The target is alkylhydroperoxidase: MARITESKTGSTPFQRLLGHNPEVMNAWSNLGNVLERDALISADLKEQVRRTLAQGNGCEYCKAKGKPDDVHSDEKTSVAVALSEVFLKQKGTISDRQFQILEELFTEEEISELIAFITFTTASQYFGAMMRLEG

The starting binder is a 72-residue miniprotein: GLTDEEAEVKLPLAAILFKLNRDLGPGAPPAFAFDISDPEVRRRLRELLDEHEAYFRENYADIYEQLMKIVQ

Backbone model:
Amino acid sequence: MARITESKTGSTPFQRLLGHNPEVMNAWSNLGNVLERDALISADLKEQVRRTLAQGNGCEYCKAKGKPDDVHSDEKTSVAVALSEVFLKQKGTISDRQFQILEELFTEEEISELIAFITFTTASQYFGAMMRLEG
Amino acid sequence: GLTDEEAEVKLPLAAILFKLNRDLGPGAPPAFAFDISDPEVRRRLRELLDEHEAYFRENYADIYEQLMKIVQ
């Protein structure tokens, strides 16, 4: 049972908690859809990042959607998952060396998308955690 | 969770392990999400750092001391 009742607006339990304020729910959902789909960064990579973040951000609903893979077949996914693990510890603080590793593998446009996805996903998982949304 | 020291080197290690695993072929450690707190993972990383010391000193000089500290 979440900490507040679900509204009647929204397709998922998460959305229905936001749906007490439909304008907020719509904007949140629209941004989520843009960031989660195949774009410059593949949706498969982003799903591994989401699962990694869910292990440490306290949202049981988010965590219940699956664990990250133990092994990653490509370098971009492997590095993005490592970045997510670092983010769980360091939050928004990234060293020059850490950022250099990103620059060696990703374009500026890809870095912008990846970091936007990591920070937005974290906001969503914190919302779920604070609301005690269950899986 | 990661310690501060582990977090500093996690990204370079992830990139390095993937490249080494790709380039070394059979017998190389597989590319995987690794747990630095695992003594066996640390031992394998220490062996790789020792085997490729010149590469790490040349390409990762800025964090070489941190890398060696982590794999102790």

All structures and effects on binding described here are computed predictions, not measurements.

## Trial 1

Is it true that T3F would favor binding, relative to the starting design? No, it is predicted to disfavor it. The binder's loop residue T3 only grazes target K89, yet with phenylalanine the binder cannot be placed reliably. So slight a contact does not explain the loss.

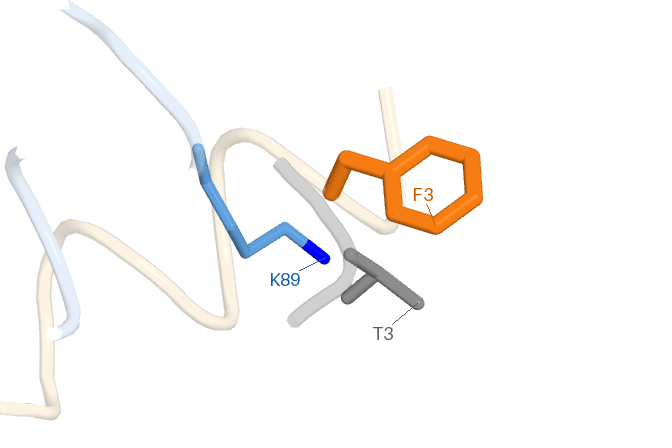
T3F near target K89, with the old side chain gray, the new one orange and target residues blue. The close-ups each come from a single predicted structure, whose polar contacts are dashed; a bond that most other predictions lack is treated as absent in the text.

## Trial 2

Would A14N+R22K be expected to raise or lower binding? Neither; it likely stays about the same. In the binder's first helix, N14 hydrogen-bonds to target S78 and rests against A82, while position 22 remains unengaged. Losses elsewhere, including a backbone hydrogen bond to target D70, may cancel the gain.

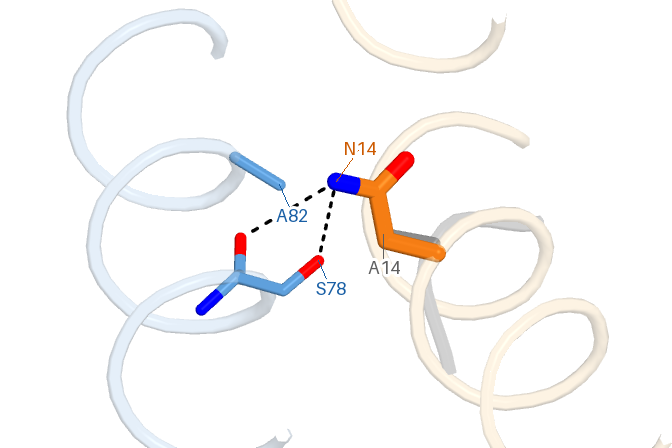
A14N beside target S78 and A82.

## Trial 3

Would you expect A7Q+D62W to loosen the binder's hold? Yes, the predicted hold loosens, and no dependable binding position emerges. The binder's small A7 fits against target K89 and Q90, and its D62 forms a salt bridge with target R97. Glutamine may crowd the first site, and tryptophan cannot supply the charge at the second.

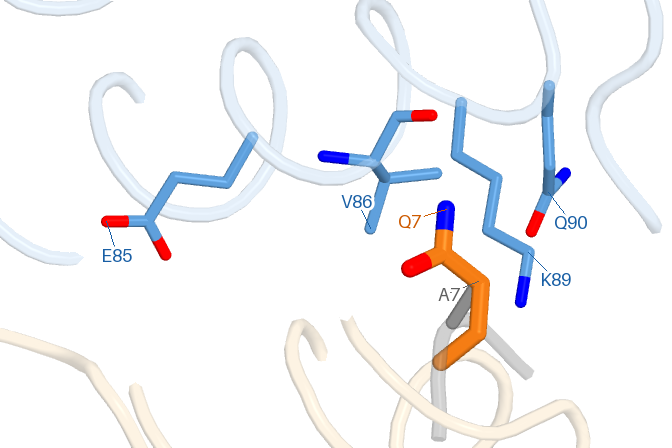
A7Q with target E85, V86, K89 and Q90.

## Trial 4

How does A7L+F18M change binding? It erodes predicted binding and leaves the binder's placement uncertain. Leucine adds bulk at position 7, while methionine replaces a ring that lies across target S73, D74 and E75. Either mutation could be responsible.

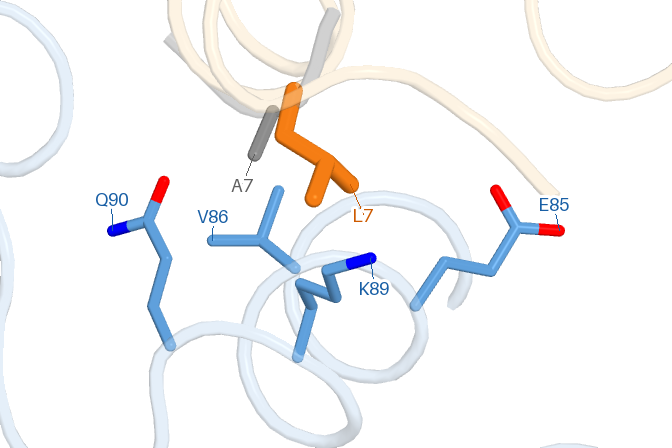
A7L with target E85, V86, K89 and Q90.

## Trial 5

Does the L2M+F32W+N59E variant bind less well than the running best? No, it is predicted to bind about as well. The binder's M2 preserves leucine's contacts with target E85 and K89. Its W32 lets go of target V71, and its E59 merely brushes target R97, so little is added.

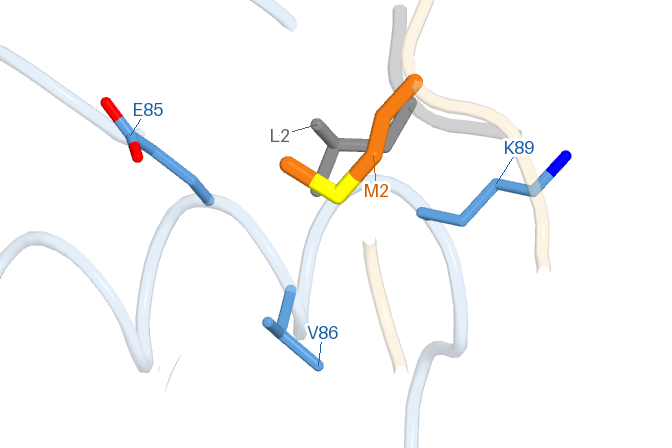
L2M beside target E85, V86 and K89.

## Trial 6

Does L11F+N59L help or hurt? It hurts in the prediction, which finds no convincing complex. The binder's L11 nestles among target V79, A82, L83, Q98 and I101, whereas its N59 has no lasting partner. The largely hydrophobic pocket may be too tight for a rigid ring, though L11F is not tested alone.

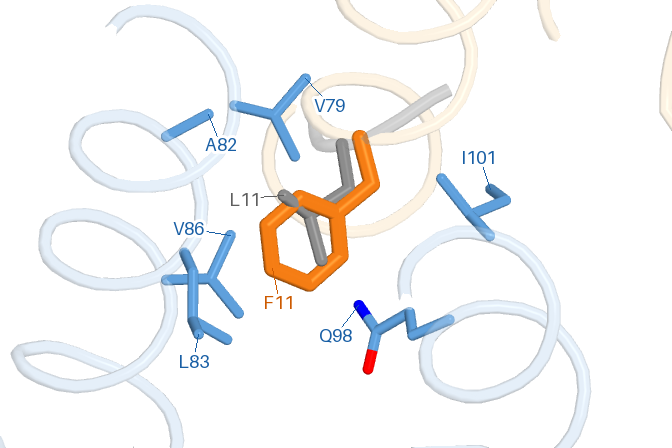
L11F among target V79, A82, L83, V86, Q98 and I101.

## Trial 7

Is it true that D4W+A7L+F32H would favor binding? No, it is predicted to disfavor it, with no reliable fit. The binder gives up the acid that pairs with target K89 and the phenyl ring against target V71. Position 7 also grows again, so several causes are plausible.

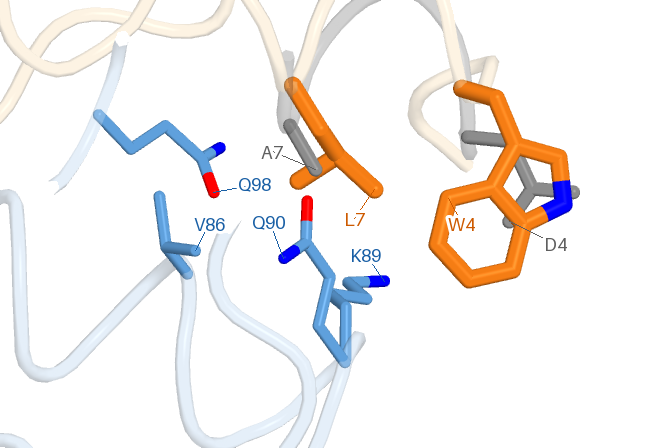
A7L and D4W near target V86, K89, Q90 and Q98.

## Trial 8

Would F18L be expected to raise or lower binding? Lower it, most likely. This mutation alone makes the binder's placement doubtful. Its F18 covers target S73, D74 and E75, where a loop enters a helix, and leucine probably cannot replace that broad, flat surface.

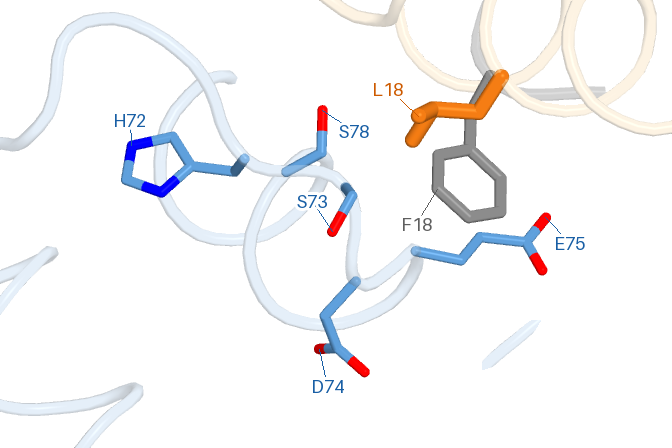
F18L near target H72, S73, D74, E75 and S78.

## Trial 9

Would you expect A15M+K19R to loosen the hold? No, the modelled hold tightens, and this becomes the running best. Both original residues, in the binder's first helix, scarcely reach the target. M15 now extends to target E104 and L105, and R19 forms salt bridges with target E75 and E104. Added packing and complementary charge may both contribute.

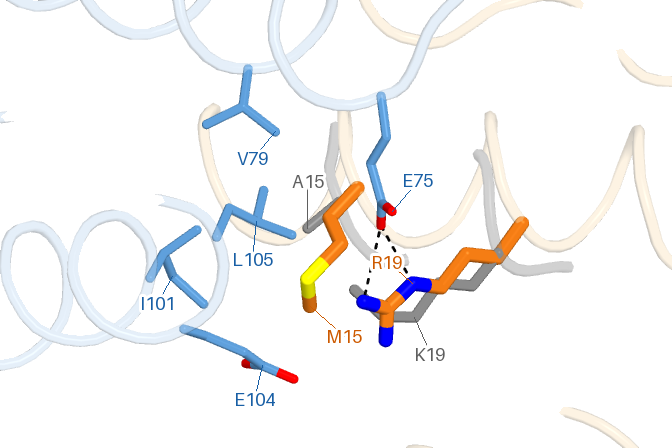
A15M+K19R with target E75, V79, I101, E104 and L105.

## Trial 10

How does D62N change binding? It leaves predicted binding about as is. The neutral amide, in the binder's third helix, loses the salt bridge to target R97, which suggests that this particular pairing is dispensable.

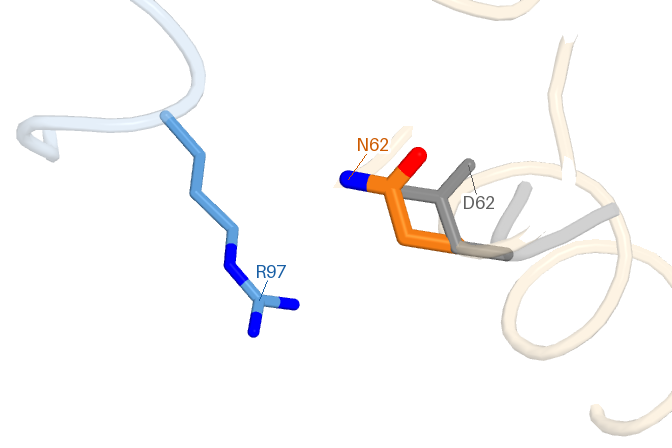
D62N beside target R97.

## Trial 11

Does L2M+I63Y+Q66E bind less well than the running best? No, it is predicted to bind better and is carried forward. The binder's Y63 lies against target R97, which isoleucine only skimmed. E66 turns a hydrogen bond to that arginine into a salt bridge as the binder's D62 loses its own, and M2 adds contact with target E85. Since L2M was part of a neutral trial, the changes around R97 seem the likelier cause.

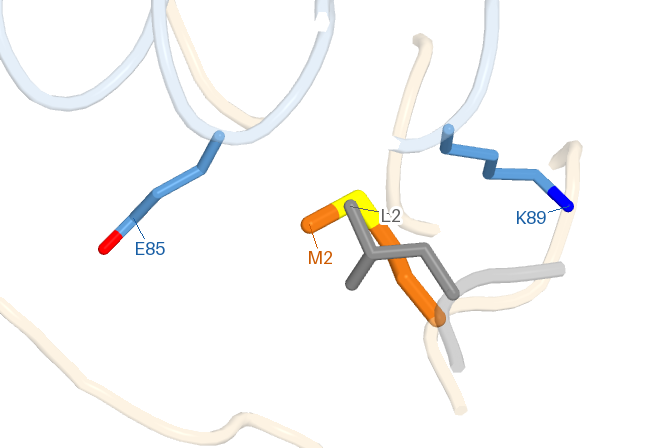
L2M beside target E85 and K89.

## Trial 12

Does M2E+A31Y+Y63R help or hurt? It is predicted to hurt. The binder's E2 keeps the backbone hydrogen bond to target K89 but loses methionine's packing, and its Y31 finds no stable partner. R63 gives up the contact with target R97, perhaps because like charges repel.

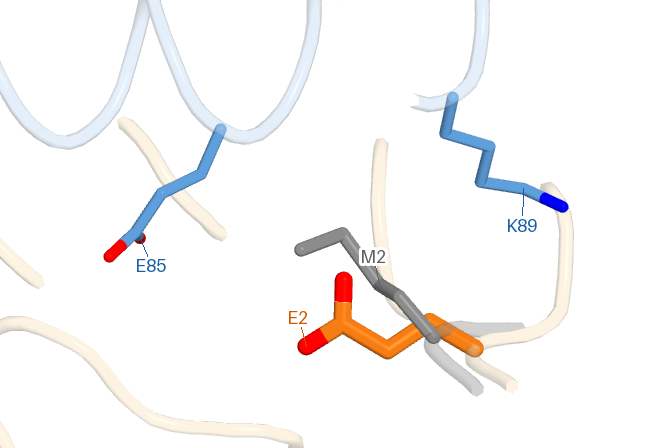
M2E beside target E85 and K89.

## Trial 13

Is it true that A31P would favor binding? Yes, according to the prediction, and it joins the running best. Proline settles against target V71, which alanine only grazed, and the binder's A33 gains contact with target D70. Proline restricts the backbone, so it may also steady this binder loop.

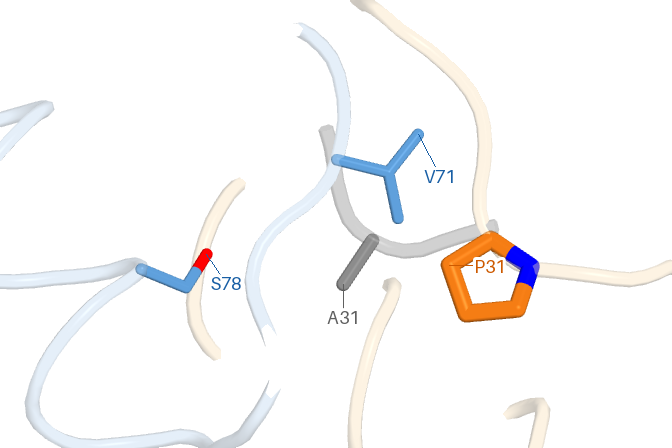
A31P near target V71 and S78.

## Trial 14

Would F32M+A33Y+I36L be expected to raise or lower binding? Neither, most likely, and the mutations are not kept. In the binder's loop, Y33 touches target D70 much as alanine did, while M32 and L36 make no lasting contact.

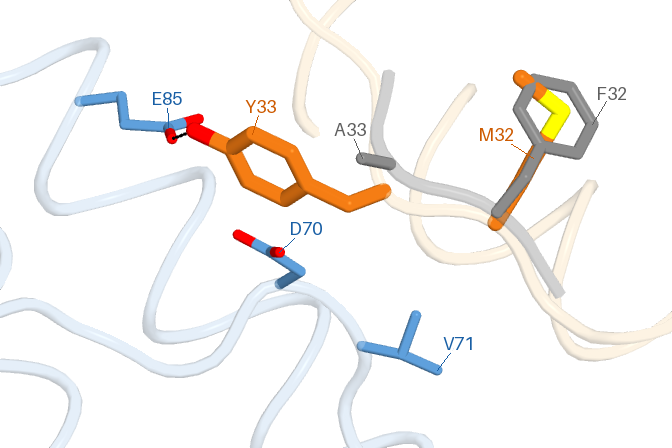
A33Y and F32M near target D70, V71 and E85.

## Trial 15

Would you expect D50E to loosen the hold? No, the predicted hold is essentially unchanged. This position in the binder's second helix keeps its charge, and neither acid engages the target.

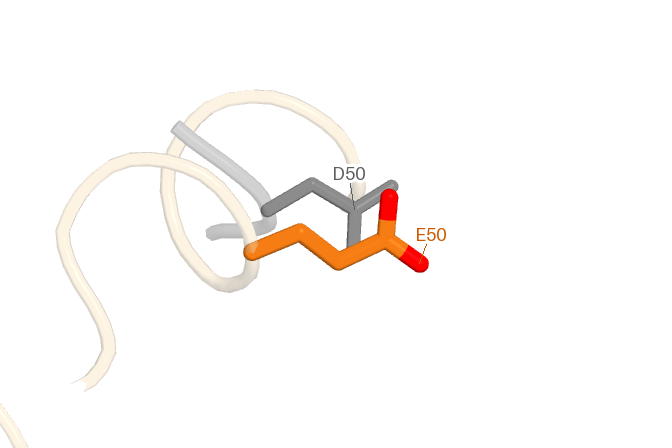
D50E, with no target residue close enough to draw.

## Trial 16

How does A33Y+V41D change binding? It boosts predicted binding, giving a new running best. The binder's Y33 now lies against target H72, V81, A82 and E85, hydrogen-bonding to E85 and the backbone of A82. Binder position 41 has no steady contact before or after. The contacts do not reveal why tyrosine sits differently than in trial 14, so the credit belongs to the pair.

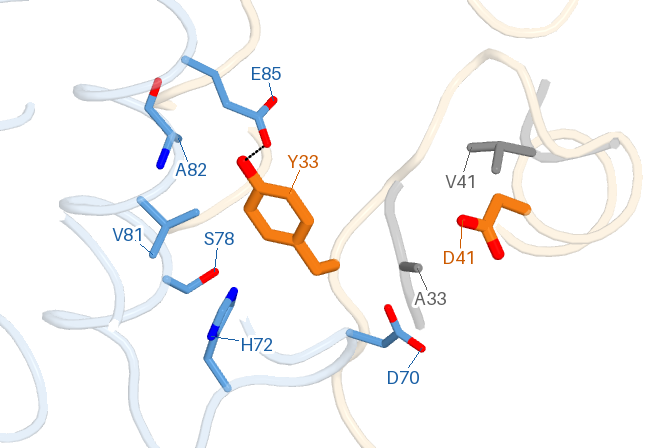
A33Y+V41D with target D70, H72, S78, V81, A82 and E85.

## Trial 17

Does A7R+E8I+F18Q bind less well than the running best? Yes, far less well in the prediction. E8I removes a hydrogen bond to target S95 and a salt bridge to R97, and the binder's M2 and D4 lose their polar links to target K89. R7 gains a hydrogen bond to target Q90, and Q18 bonds to target H72 and S78, but these apparently cannot compensate.

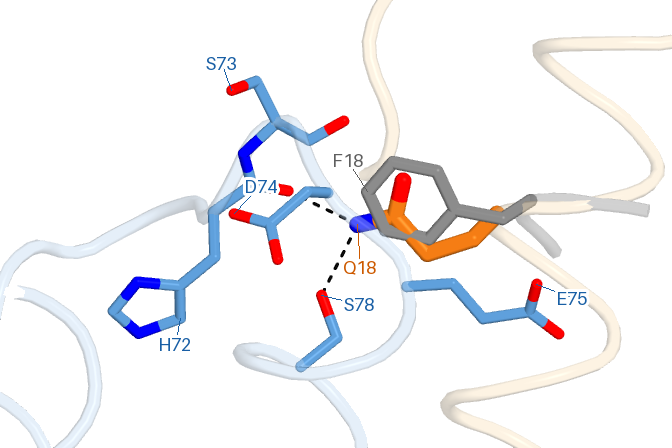
F18Q near target H72, S73, D74, E75 and S78.

## Trial 18

Does M2D+A14T+Y33H help or hurt? It hurts predicted binding badly. The binder's D2 disengages, and its D4 loses the salt bridge to target K89, although its E6 forms one. H33 keeps a hydrogen bond to target E85 without tyrosine's packing. T14 adds contact with target A82, seemingly too little to offset these losses.

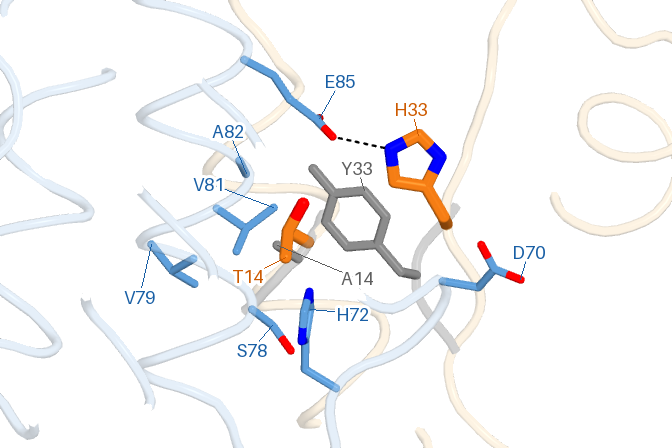
Y33H and A14T with target residues including S78, V79, A82 and E85.

## Trial 19

Is it true that E6I+Y33N+Y63E would favor binding? No, predicted binding is about the same. Binder position 6 stays unengaged, and E63 only skims target R97. N33 loses the ring's packing but hydrogen-bonds to target E85 and, backbone to backbone, to D70. New contacts from the binder's P31 and F32 to target V71 and D70 may make up the difference.

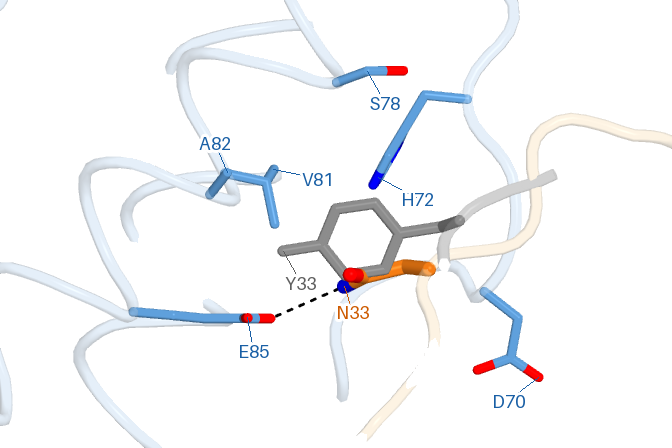
Y33N with target D70, H72, S78, V81, A82 and E85.

## What the predictions favor

The overall best design comes from trial 16 and carries L2M+A15M+K19R+A31P+A33Y+V41D+I63Y+Q66E. Its interface is confidently modelled, and it is predicted to bind far better than the starting design.

Its sequence is: GMTDEEAEVKLPLAMILFRLNRDLGPGAPPPFYFDISDPEDRRRLRELLDEHEAYFRENYADYYEELMKIVQ

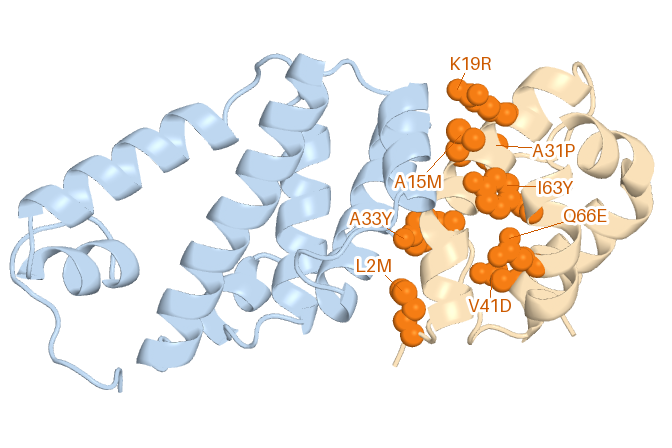
The final complex, with the target pale blue, the binder pale orange and side chains that differ from the start as orange spheres.

The predictions favor a binder whose first helix carries the interface. It offers a small A7 beside target K89, L11 in the hydrophobic pocket, M15 reaching toward target L105, and an aromatic F18 over target S73 to E75.

Around that core, they favor complementary charges: binder D4 with target K89, K10 with target E85, R19 with target E75 and E104, and E8 and E66 with target R97. Binder position 2 suits methionine or leucine, and position 31 suits proline. The binder's Y33 and Y63 both pack well, although a variant with polar replacements fares about equally.

The predictions argue directly against T3F and F18L. Less certainly, because the evidence comes from combined mutations, they discourage larger residues at binder positions 7 and 11, an acid at 2, arginine at 63, other replacements of the ring at 18, and removal of the acids at 4 and 8.